# Minibinder against an ArsR family regulator from Kiloniella: the strand and helix site

The target is an ArsR family transcriptional regulator from Kiloniella, and the sequence used may be one domain of it. The site poses a mixed chemical problem. A strand offers backbone groups that can pair with a binder strand, while greasy side chains, several of them aromatic, lie beside threonines and charged residues. A binder has to cover the greasy surface without disturbing the strand pairing or leaving charges poorly matched.

The complexes were modelled and every shift in binding was a prediction; nothing here was measured, and whether any of these designs really binds is unknown.

Target sequence: MKIDNFDKAILRLLQENSRLKSDSIAEQVGLSATACQRRIKRLRDMGAIEREIAVINPDLSTHQLTLIVQVVIERCHAEMLDRLTAQFLAEPEIQQCYNVTGAFDFLLIVTAENMTSYDRFTKRVFFDNPAIQEFTTTVVMENVKRGLELPI

Starting minibinder, 89 residues, the first reference: MSKKLGKYISAPMYRKEDGSQEVKPKDVDAFEVFKKFGITKKEFDELVAKAEKEAAEVKKEEDIHLEMFAILTLAELAKNLIKEKKKKQ

Predicted structure:
Amino acid sequence: MKIDNFDKAILRLLQENSRLKSDSIAEQVGLSATACQRRIKRLRDMGAIEREIAVINPDLSTHQLTLIVQVVIERCHAEMLDRLTAQFLAEPEIQQCYNVTGAFDFLLIVTAENMTSYDRFTKRVFFDNPAIQEFTTTVVMENVKRGLELPI
Amino acid sequence: MSKKLGKYISAPMYRKEDGSQEVKPKDVDAFEVFKKFGITKKEFDELVAKAEKEAAEVKKEEDIHLEMFAILTLAELAKNLIKEKKKKQ
């Protein structure tokens, strides 16, 4: 996937505010409006812009509790691991899931309405799943930084 | 419960060979962790009492999770207190 310096400047602006008009972007990066529109369309079509989403004010969410969960899996068959991964992908409470190096196997970012709902979630997803040997929950005290921007 | 509650800040749940689950103890002083967020000893003791009350109100059908619930509830209550303090600034 090849992009030039104009493409990079466009992407930097769109990462900060994807509602910027193509005319405004064109002015800032030094392109004609038409050239900028074509580049933005190409960047979307080629997948350089993976997706575009609205970032909701977290105060509006019913899930005000955020937990970081470290999961250690049992030594098990690949079939059980595949089923576990598919389950994690399907769970709406699991906002993020990373397979990691180190002393545990997965790092999950989980959101829940309250501790009672989290308790039920752990029973459904962790305790009832024999592929999971251990999980450790910590509570997020503050969202110090939570962004998706990538340096380009 | 209250003596153990003050010693944990996370809930490591462990599956034993017989399929049962337990909280794996960690030797960490919860007050020393929460003190870093500006929680006083008086506030911490009040949060422990509140977490114990909330855990006691949870019905017996959740006994295997009761320690996890209490530990994490203490942390949730501390988080809420810190958030309230920041709003007053």
């Amino acid at each position: 996937m090849k992009i030039d310096n104009f493409d990079k400047a466009i992407l930097r602006l769109l990462q900060e505010n994807s509602r910027l008009k193509s005319d405004s972007i064109a002015e800032q990066v030094g392109l004609s409006a038409t050239a900028c529109q074509r580049r933005i369309k190409r960047l979307r079509d080629m997948g350089a812009i993976e997706r575009e989403i609205a970032v909701i004010n977290p105060d509006l969410s019913t899930h005000q509790l955020t937990l970081i969960v470290q999961v250690v899996i049992e030594r098990c068959h690949a079939e059980m691991l595949d089923r576990l991964t598919a389950q994690f992908l399907a769970e709406p409470e699991i906002q993020q899931c990373y397979n990691v190096t180190g002393a545990f196997d997965f790092l999950l970012i989980v959101t829940a309405e309250n501790m009672t709902s989290y308790d039920r979630f752990t029973k459904r997803v962790f305790f009832d799943n024999p592929a999971i040997q251990e999980f450790t929950t910590t509570v997020v005290m503050e969202n110090v930084k939570r962004g998706l921007e990538l340096p380009i | 419960m209250s003596k153990k509650l003050g010693k944990y800040i996370s809930a490591p749940m462990y599956r034993k060979e017989d399929g049962s689950q337990e909280v794996k103890p960690k030797d960490v002083d919860a007050f020393e962790v929460f003190k870093k967020f500006g929680i006083t000893k008086k506030e911490f003791d009040e949060l422990v009492a509140k977490a114990e009350k909330e855990a006691a109100e949870v019905k017996k059908e959740e006994d295997i999770h009761l320690e996890m619930f209490a530990i994490l509830t203490l942390a949730e209550l501390a988080k809420n207190l810190i958030k309230e303090k920041k709003k007053k600034q």

On the target, the helix residues run from Met115 to Phe127 and the main strand from Gln133 to Val139, with Met141 and Glu142 in the loop beyond. In the starting model, binder strand 1 paired with the target strand, and binder helix 4 lay across the target's helix and strand. Each variant below was built from the reference of the time and compared with it.

## Strand 1 and the far end of helix 4

The A11T/M13Y variant changed two residues in binder strand 1, and its predicted affinity was about the same as the reference's, which stayed in place. Binder Thr11 kept Ala11's backbone pairing with the target's Thr137. Tyr13 kept the backbone pairing with Phe135 and still packed against Phe127 and Phe135, as Met13 had. Both new side chains were probably tolerated because the strand pairing survived.

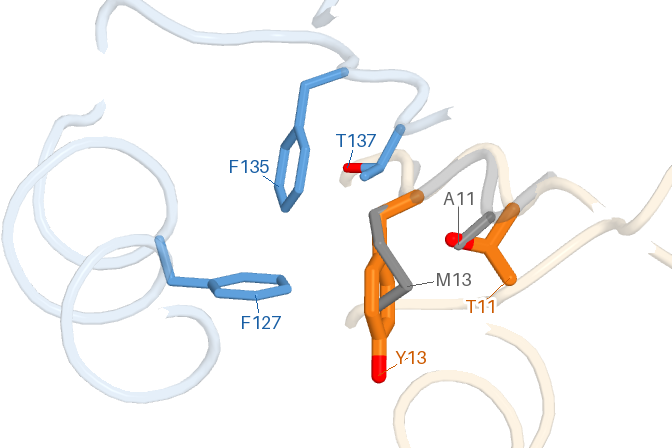
Close-up of A11T/M13Y, with the old side chains in gray, the new ones in orange and the target's Phe127, Phe135 and Thr137 in blue. The close-ups each come from a single predicted structure, whose polar contacts are dashed; only those that persist from model to model count as bonds in the text.

K79R swapped one positive side chain for another on binder helix 4, and the variant was predicted to bind about as well as the reference, which was kept. Lys79 had hydrogen-bonded through its side chain to the backbone of the target's Gln64 and packed against Met141. Arg79 did both. Keeping the charge and the long side chain likely preserved the role.

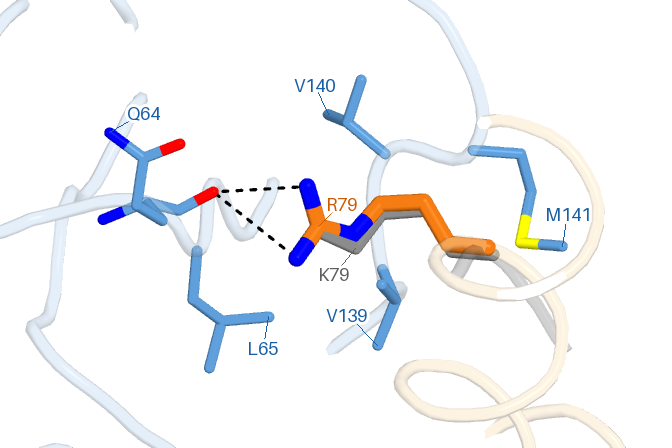
Close-up of K79R beside the target's Gln64, Leu65, Val139, Val140 and Met141.

M13N put a smaller, polar side chain in the middle of binder strand 1. Predicted affinity barely moved, and the reference was unchanged. Asn13 gave up Met13's packing on the target's Phe127 but still touched Phe135 and kept the backbone pairing with it. This suggests that the backbone mattered more here than a greasy side chain.

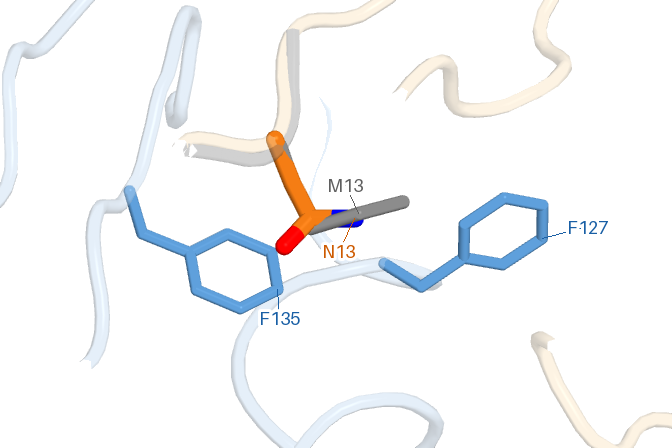
Close-up of M13N beside the target's Phe127 and Phe135.

## The middle of helix 4

L72A/E76K altered two binder residues on the face of helix 4 that met the target, and the variant was predicted to bind worse, so it was not carried forward. In the reference, Leu72 packed among the target's Met115, Tyr118, Thr137 and Val139, while Glu76 lay against Leu65 and Met115. The variant's model was too uncertain for its contacts to be read. Trimming leucine to alanine probably removed greasy contact, but the charge reversal at position 76 came with it, and the two effects cannot be separated.

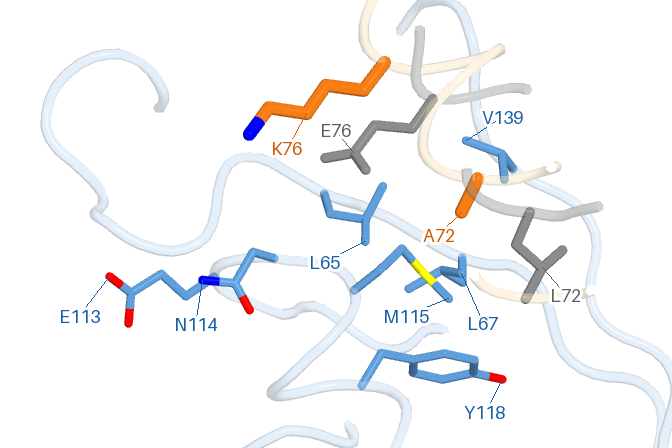
Close-up of L72A/E76K, with the target's Leu65, Leu67, Glu113, Asn114, Met115, Tyr118 and Val139 drawn.

M13Y returned to binder strand 1, this time as a single change. Predicted affinity was again close to the reference's, which remained the starting point. Tyr13 packed on the target's Phe127 and Phe135 and kept the backbone pairing with Phe135, just as Met13 did. An aromatic ring can plausibly stand in for methionine against these two phenylalanines.

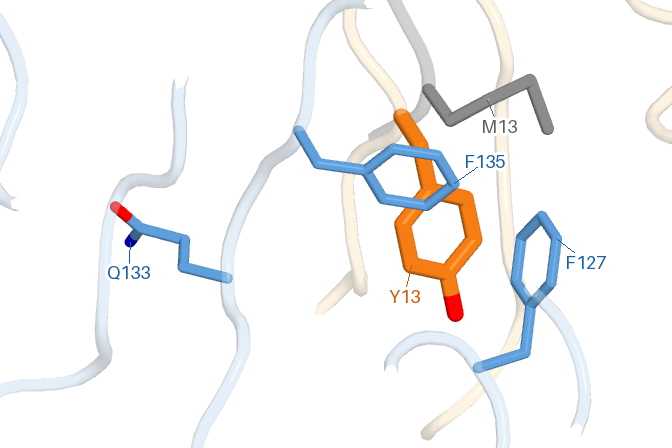
Close-up of M13Y beside the target's Phe127, Gln133 and Phe135.

K79F replaced the positive side chain on binder helix 4 with an aromatic one, and the variant was predicted to bind about equally well; the reference stood. Phe79 lost the hydrogen bond to the backbone of the target's Gln64 but still packed on Met141. Greasy contact may have made up for the lost polar one. The model also lost the backbone pairing between binder Ala11 and the target's Thr137, without a clear cost in the prediction.

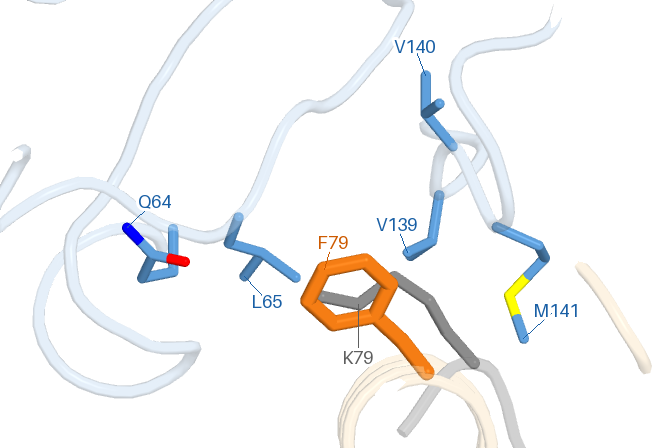
Close-up of K79F beside the target's Gln64, Leu65, Val139, Val140 and Met141.

F37V/M68L changed one binder residue on helix 2 and one on helix 4. The variant's predicted affinity was lower, and the reference was retained. Phe37 had packed on the target's Met141, and Met68 had filled a space beside Asp119, Thr122 and Phe135. No reliable set of new contacts came out of the model. Valine is smaller than phenylalanine and may have covered Met141 less well, but with both positions changed, neither can be blamed alone.

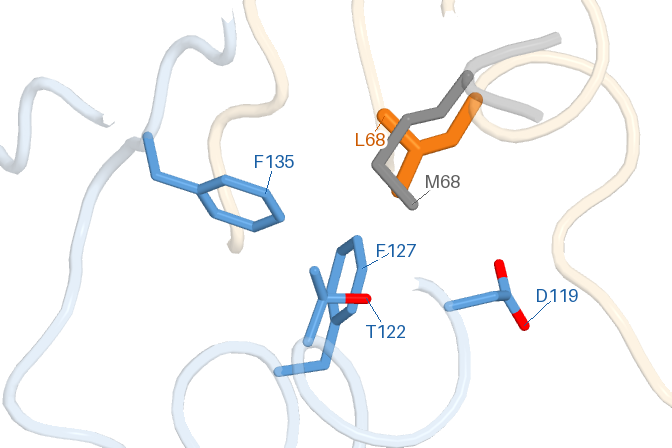
Close-up of the M68L change beside the target's Asp119, Thr122, Phe127 and Phe135.

## Arg15, its neighbors and the helix 4 surface

R15M/H65W changed binder strand 1 and the loop before helix 4, and the variant was predicted to bind worse than the reference, which did not change. The side chain of Arg15 had hydrogen-bonded to the target backbone at Phe126, Phe127, Asn129 and Ile132. His65 had hydrogen-bonded to Asp119 and packed on Lys123 and Phe127. The variant's pose was not trustworthy enough to show what replaced these contacts. Methionine cannot make arginine's polar contacts, a possible cause, though the tryptophan may have contributed as much.

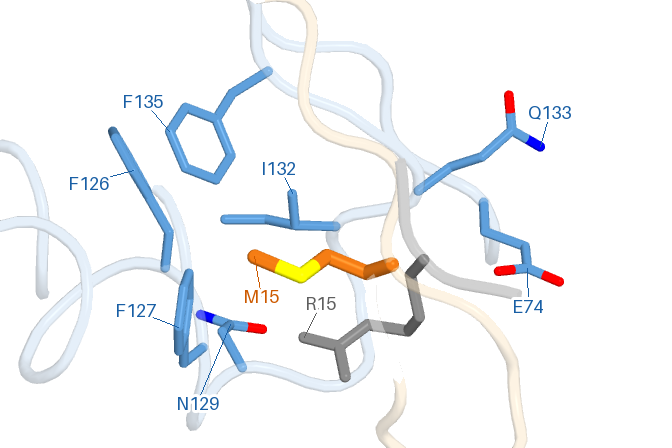
Close-up of the R15M change beside the target's Glu74, Phe126, Phe127, Asn129, Ile132, Gln133 and Phe135.

R15F tested an aromatic residue at the same place in binder strand 1, on its own. Predicted affinity came out nearly level, and the reference was kept. Phe15 lost every side-chain hydrogen bond of Arg15 but kept the backbone pairing with the target's Gln133. It also packed along Phe127, Ile132, Gln133, Glu134 and Phe135. Broad aromatic packing probably offset the missing polar contacts.

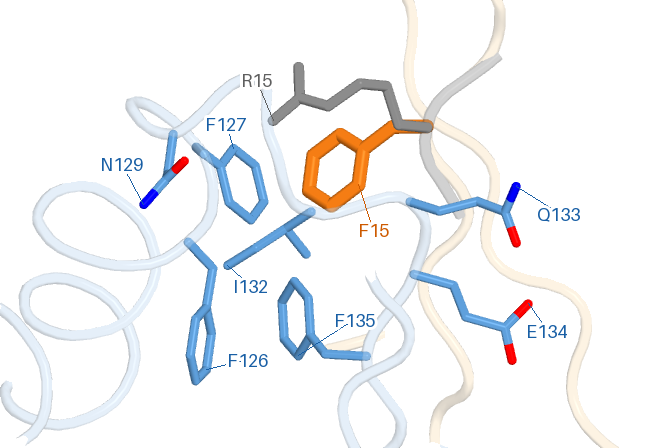
Close-up of R15F beside the target's Phe126, Phe127, Asn129, Ile132, Gln133, Glu134 and Phe135.

A78K placed a long, charged side chain on binder helix 4 where there had been a small one. The variant was predicted to bind worse, and the reference went on unchanged. Ala78 had made only slight contact with the target's Met141, and the variant's model gave no dependable view of Lys78. The added bulk and charge beside a greasy methionine were the likely difficulty.

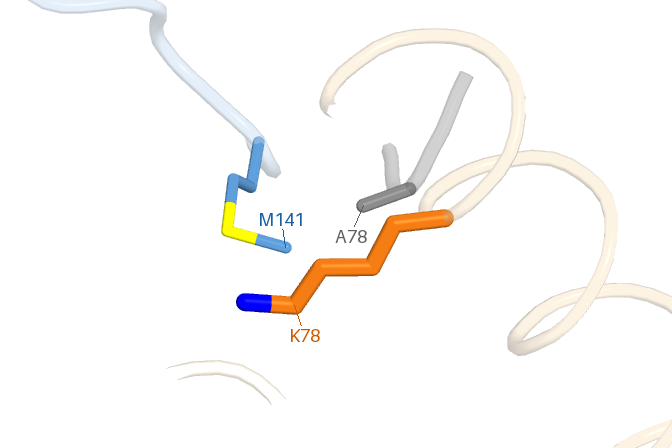
Close-up of A78K beside the target's Met141.

R15Q/L72M combined a change in binder strand 1 with one on helix 4, and its predicted affinity was lower; the reference stayed. Arg15's hydrogen bonds to the target's backbone were at stake, as was Leu72's packing on Met115, Tyr118, Thr137 and Val139. The new contacts could not be read with confidence. Glutamine is shorter than arginine and uncharged, so it may have reached fewer partners, but the methionine at position 72 could equally have been responsible.

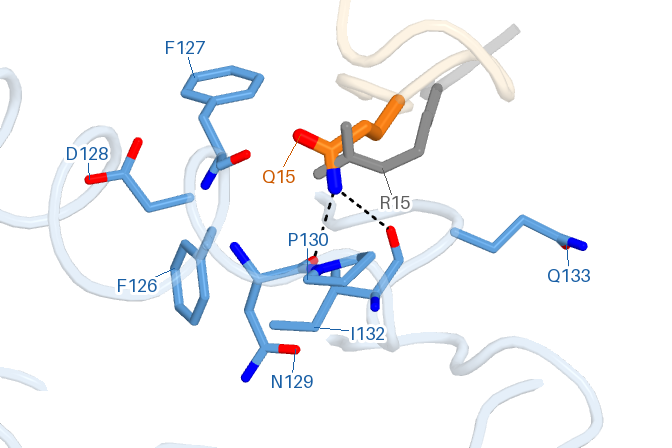
Close-up of the R15Q change beside the target's Phe126, Phe127, Asp128, Asn129, Pro130, Ile132 and Gln133.

## Strand 2 and helix 2

Q21F exchanged a polar side chain on binder strand 2 for an aromatic one. The variant was predicted to bind far better and became the new reference. Gln21 had packed on the target's Phe127 and hydrogen-bonded through its side chain to that residue's backbone. Phe21 gave up the hydrogen bond but packed against Phe127, Ile132 and Phe135 together. A large greasy ring likely suited this greasy patch better than an amide.

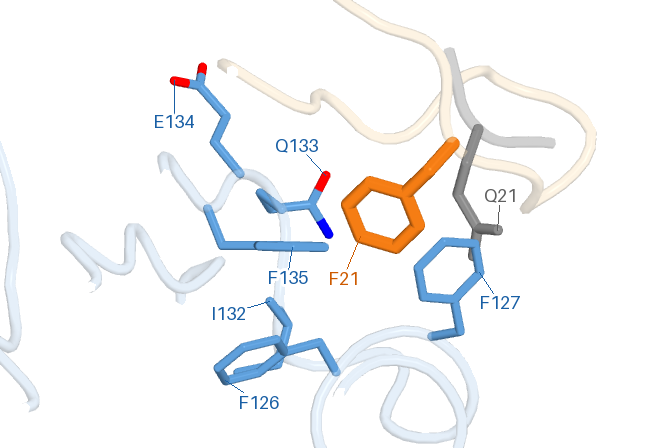
Close-up of Q21F beside the target's Phe126, Phe127, Ile132, Gln133, Glu134 and Phe135.

F34Y/K42E, built on the Q21F reference, changed one binder residue on helix 2 and one on helix 3. The variant's predicted affinity was higher, and it became the reference in turn. Tyr34 packed on the target's Met141 as Phe34 had, while position 42 had no lasting contact with the target before or after. The contacts do not explain the gain, and the two changes were never tested apart.

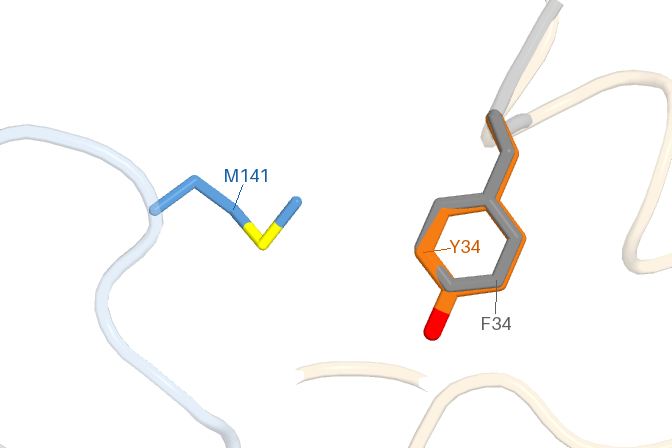
Close-up of the F34Y change beside the target's Met141.

## Helix 3, the start of strand 1 and helix 2

E61Y changed the end of binder helix 3, and the variant was predicted to bind no differently in any clear way, so the reference held. Neither Glu61 nor Tyr61 had a steady contact with the target. Nearby, binder Glu62 gained packing on the target's Thr116, while Tyr34 lost its packing on Met141. A side chain that stays off the target would be expected to matter little.

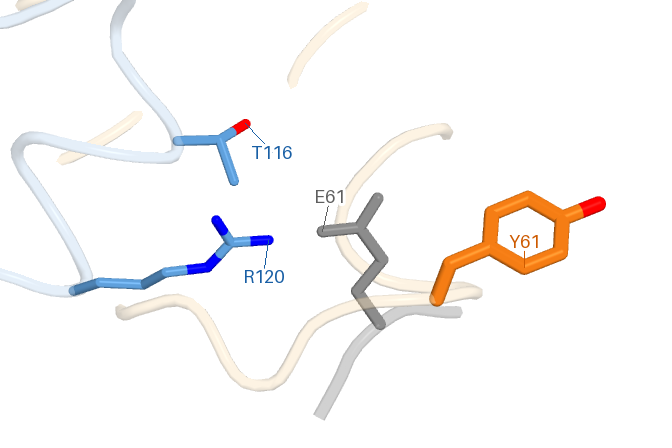
Close-up of E61Y, with the target's Thr116 and Arg120 drawn.

A11L enlarged a small side chain in binder strand 1. The variant was predicted to bind far worse, leaving the reference as it was. Ala11's backbone pairing with the target's Thr137 disappeared, and Leu11 made only glancing contact with Phe135, Thr136 and Thr137. Neighboring contacts went too, including Pro12 on Thr136 and Phe21 on Ile132. Leucine's bulk probably fitted poorly here. Losing the pairing alone seems too little to explain so large a drop, since K79F had lost it at no clear cost.

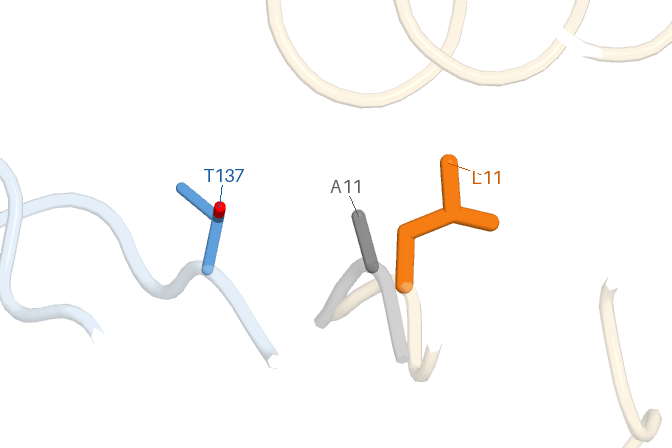
Close-up of A11L beside the target's Thr137.

V33T made a similarly sized side chain polar on binder helix 2, and the variant's predicted affinity was higher, so it became the reference. Neither Val33 nor Thr33 steadily touched the target. Binder Glu62 regained packing on Thr116, a contact that had come and gone in other variants. The contacts give no convincing reason for the gain.

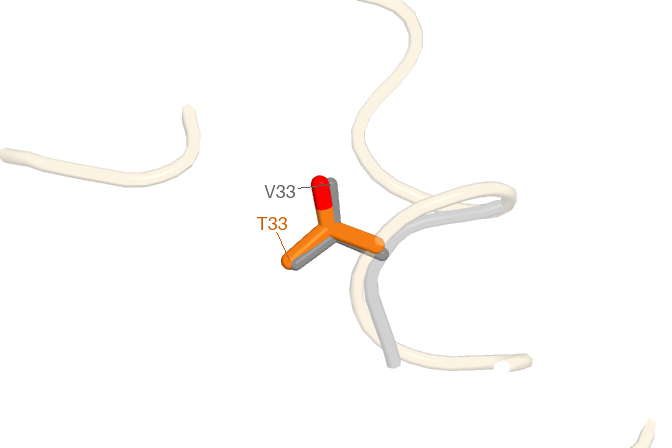
Close-up of V33T, where no target residue lies close enough to be drawn.

A11G/V58A shrank two binder side chains, one in strand 1 and one in helix 3. Predicted affinity was far lower, and the reference was left alone. Gly11 lost the backbone pairing with the target's Thr137 and had no steady contact, and Ala58 lost Val58's slight touch on Thr116. Binder Lys24 also lost its salt bridge with Glu134. Glycine's flexibility may have loosened the strand, but V58A could share the blame.

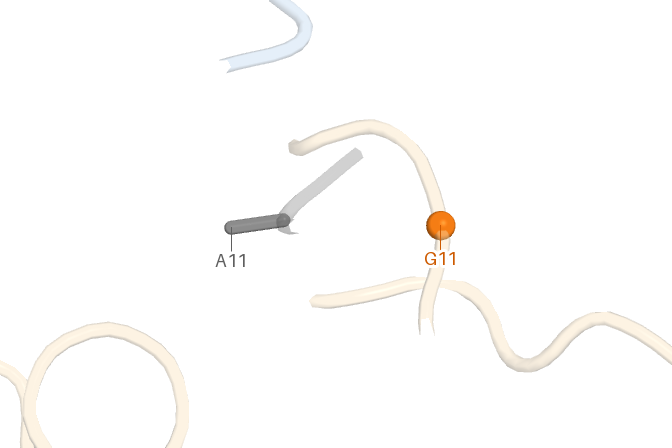
Close-up of the A11G change, with the old binder laid onto the new pose and no target residue close enough to be drawn.

The last reference was therefore the best design overall. It carried Q21F, V33T, F34Y and K42E, and was predicted to bind far better than the starting design.

Final minibinder sequence: MSKKLGKYISAPMYRKEDGSFEVKPKDVDAFETYKKFGITKEEFDELVAKAEKEAAEVKKEEDIHLEMFAILTLAELAKNLIKEKKKKQ

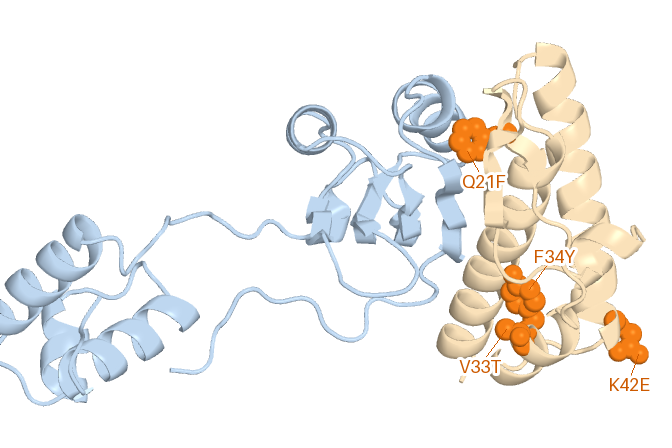
The whole final complex, with the target in pale blue, the binder in pale orange and the side chains that differ from the start as orange spheres.

## What this target wants from a binder

The predictions favor a binder strand paired with the target's strand and a greasy helix face beside it. At position 11 they favor a small residue: alanine served well, threonine was tolerated alongside M13Y, and leucine was strongly disfavored. Glycine remains doubtful because it was tried only with V58A. Position 13 was forgiving, with methionine, tyrosine and asparagine all keeping the backbone pairing to the target's Phe135.

Position 15 accepted either arginine, with its many polar contacts, or phenylalanine, with its broad packing. Methionine and glutamine appeared only in weaker pairs, so their own effect is unknown. The clearest lesson is at position 21, where a large aromatic side chain is favored against the target's Phe127, Ile132 and Phe135.

On helix 4, the predictions favor keeping Leu72 and Met68 in their greasy surroundings, though every change there was paired with another. The same doubt covers Glu76, Phe37 and His65. Position 78 should stay small and uncharged, since lysine was disfavored there on its own. Position 79 took lysine, arginine or phenylalanine, all of which packed on the target's Met141.

Away from direct contact, threonine at position 33 is favored, as is the pair of Tyr34 and Glu42, for reasons the contacts do not show. What to avoid, on these predictions, is bulk at position 11 and a long charged side chain at position 78.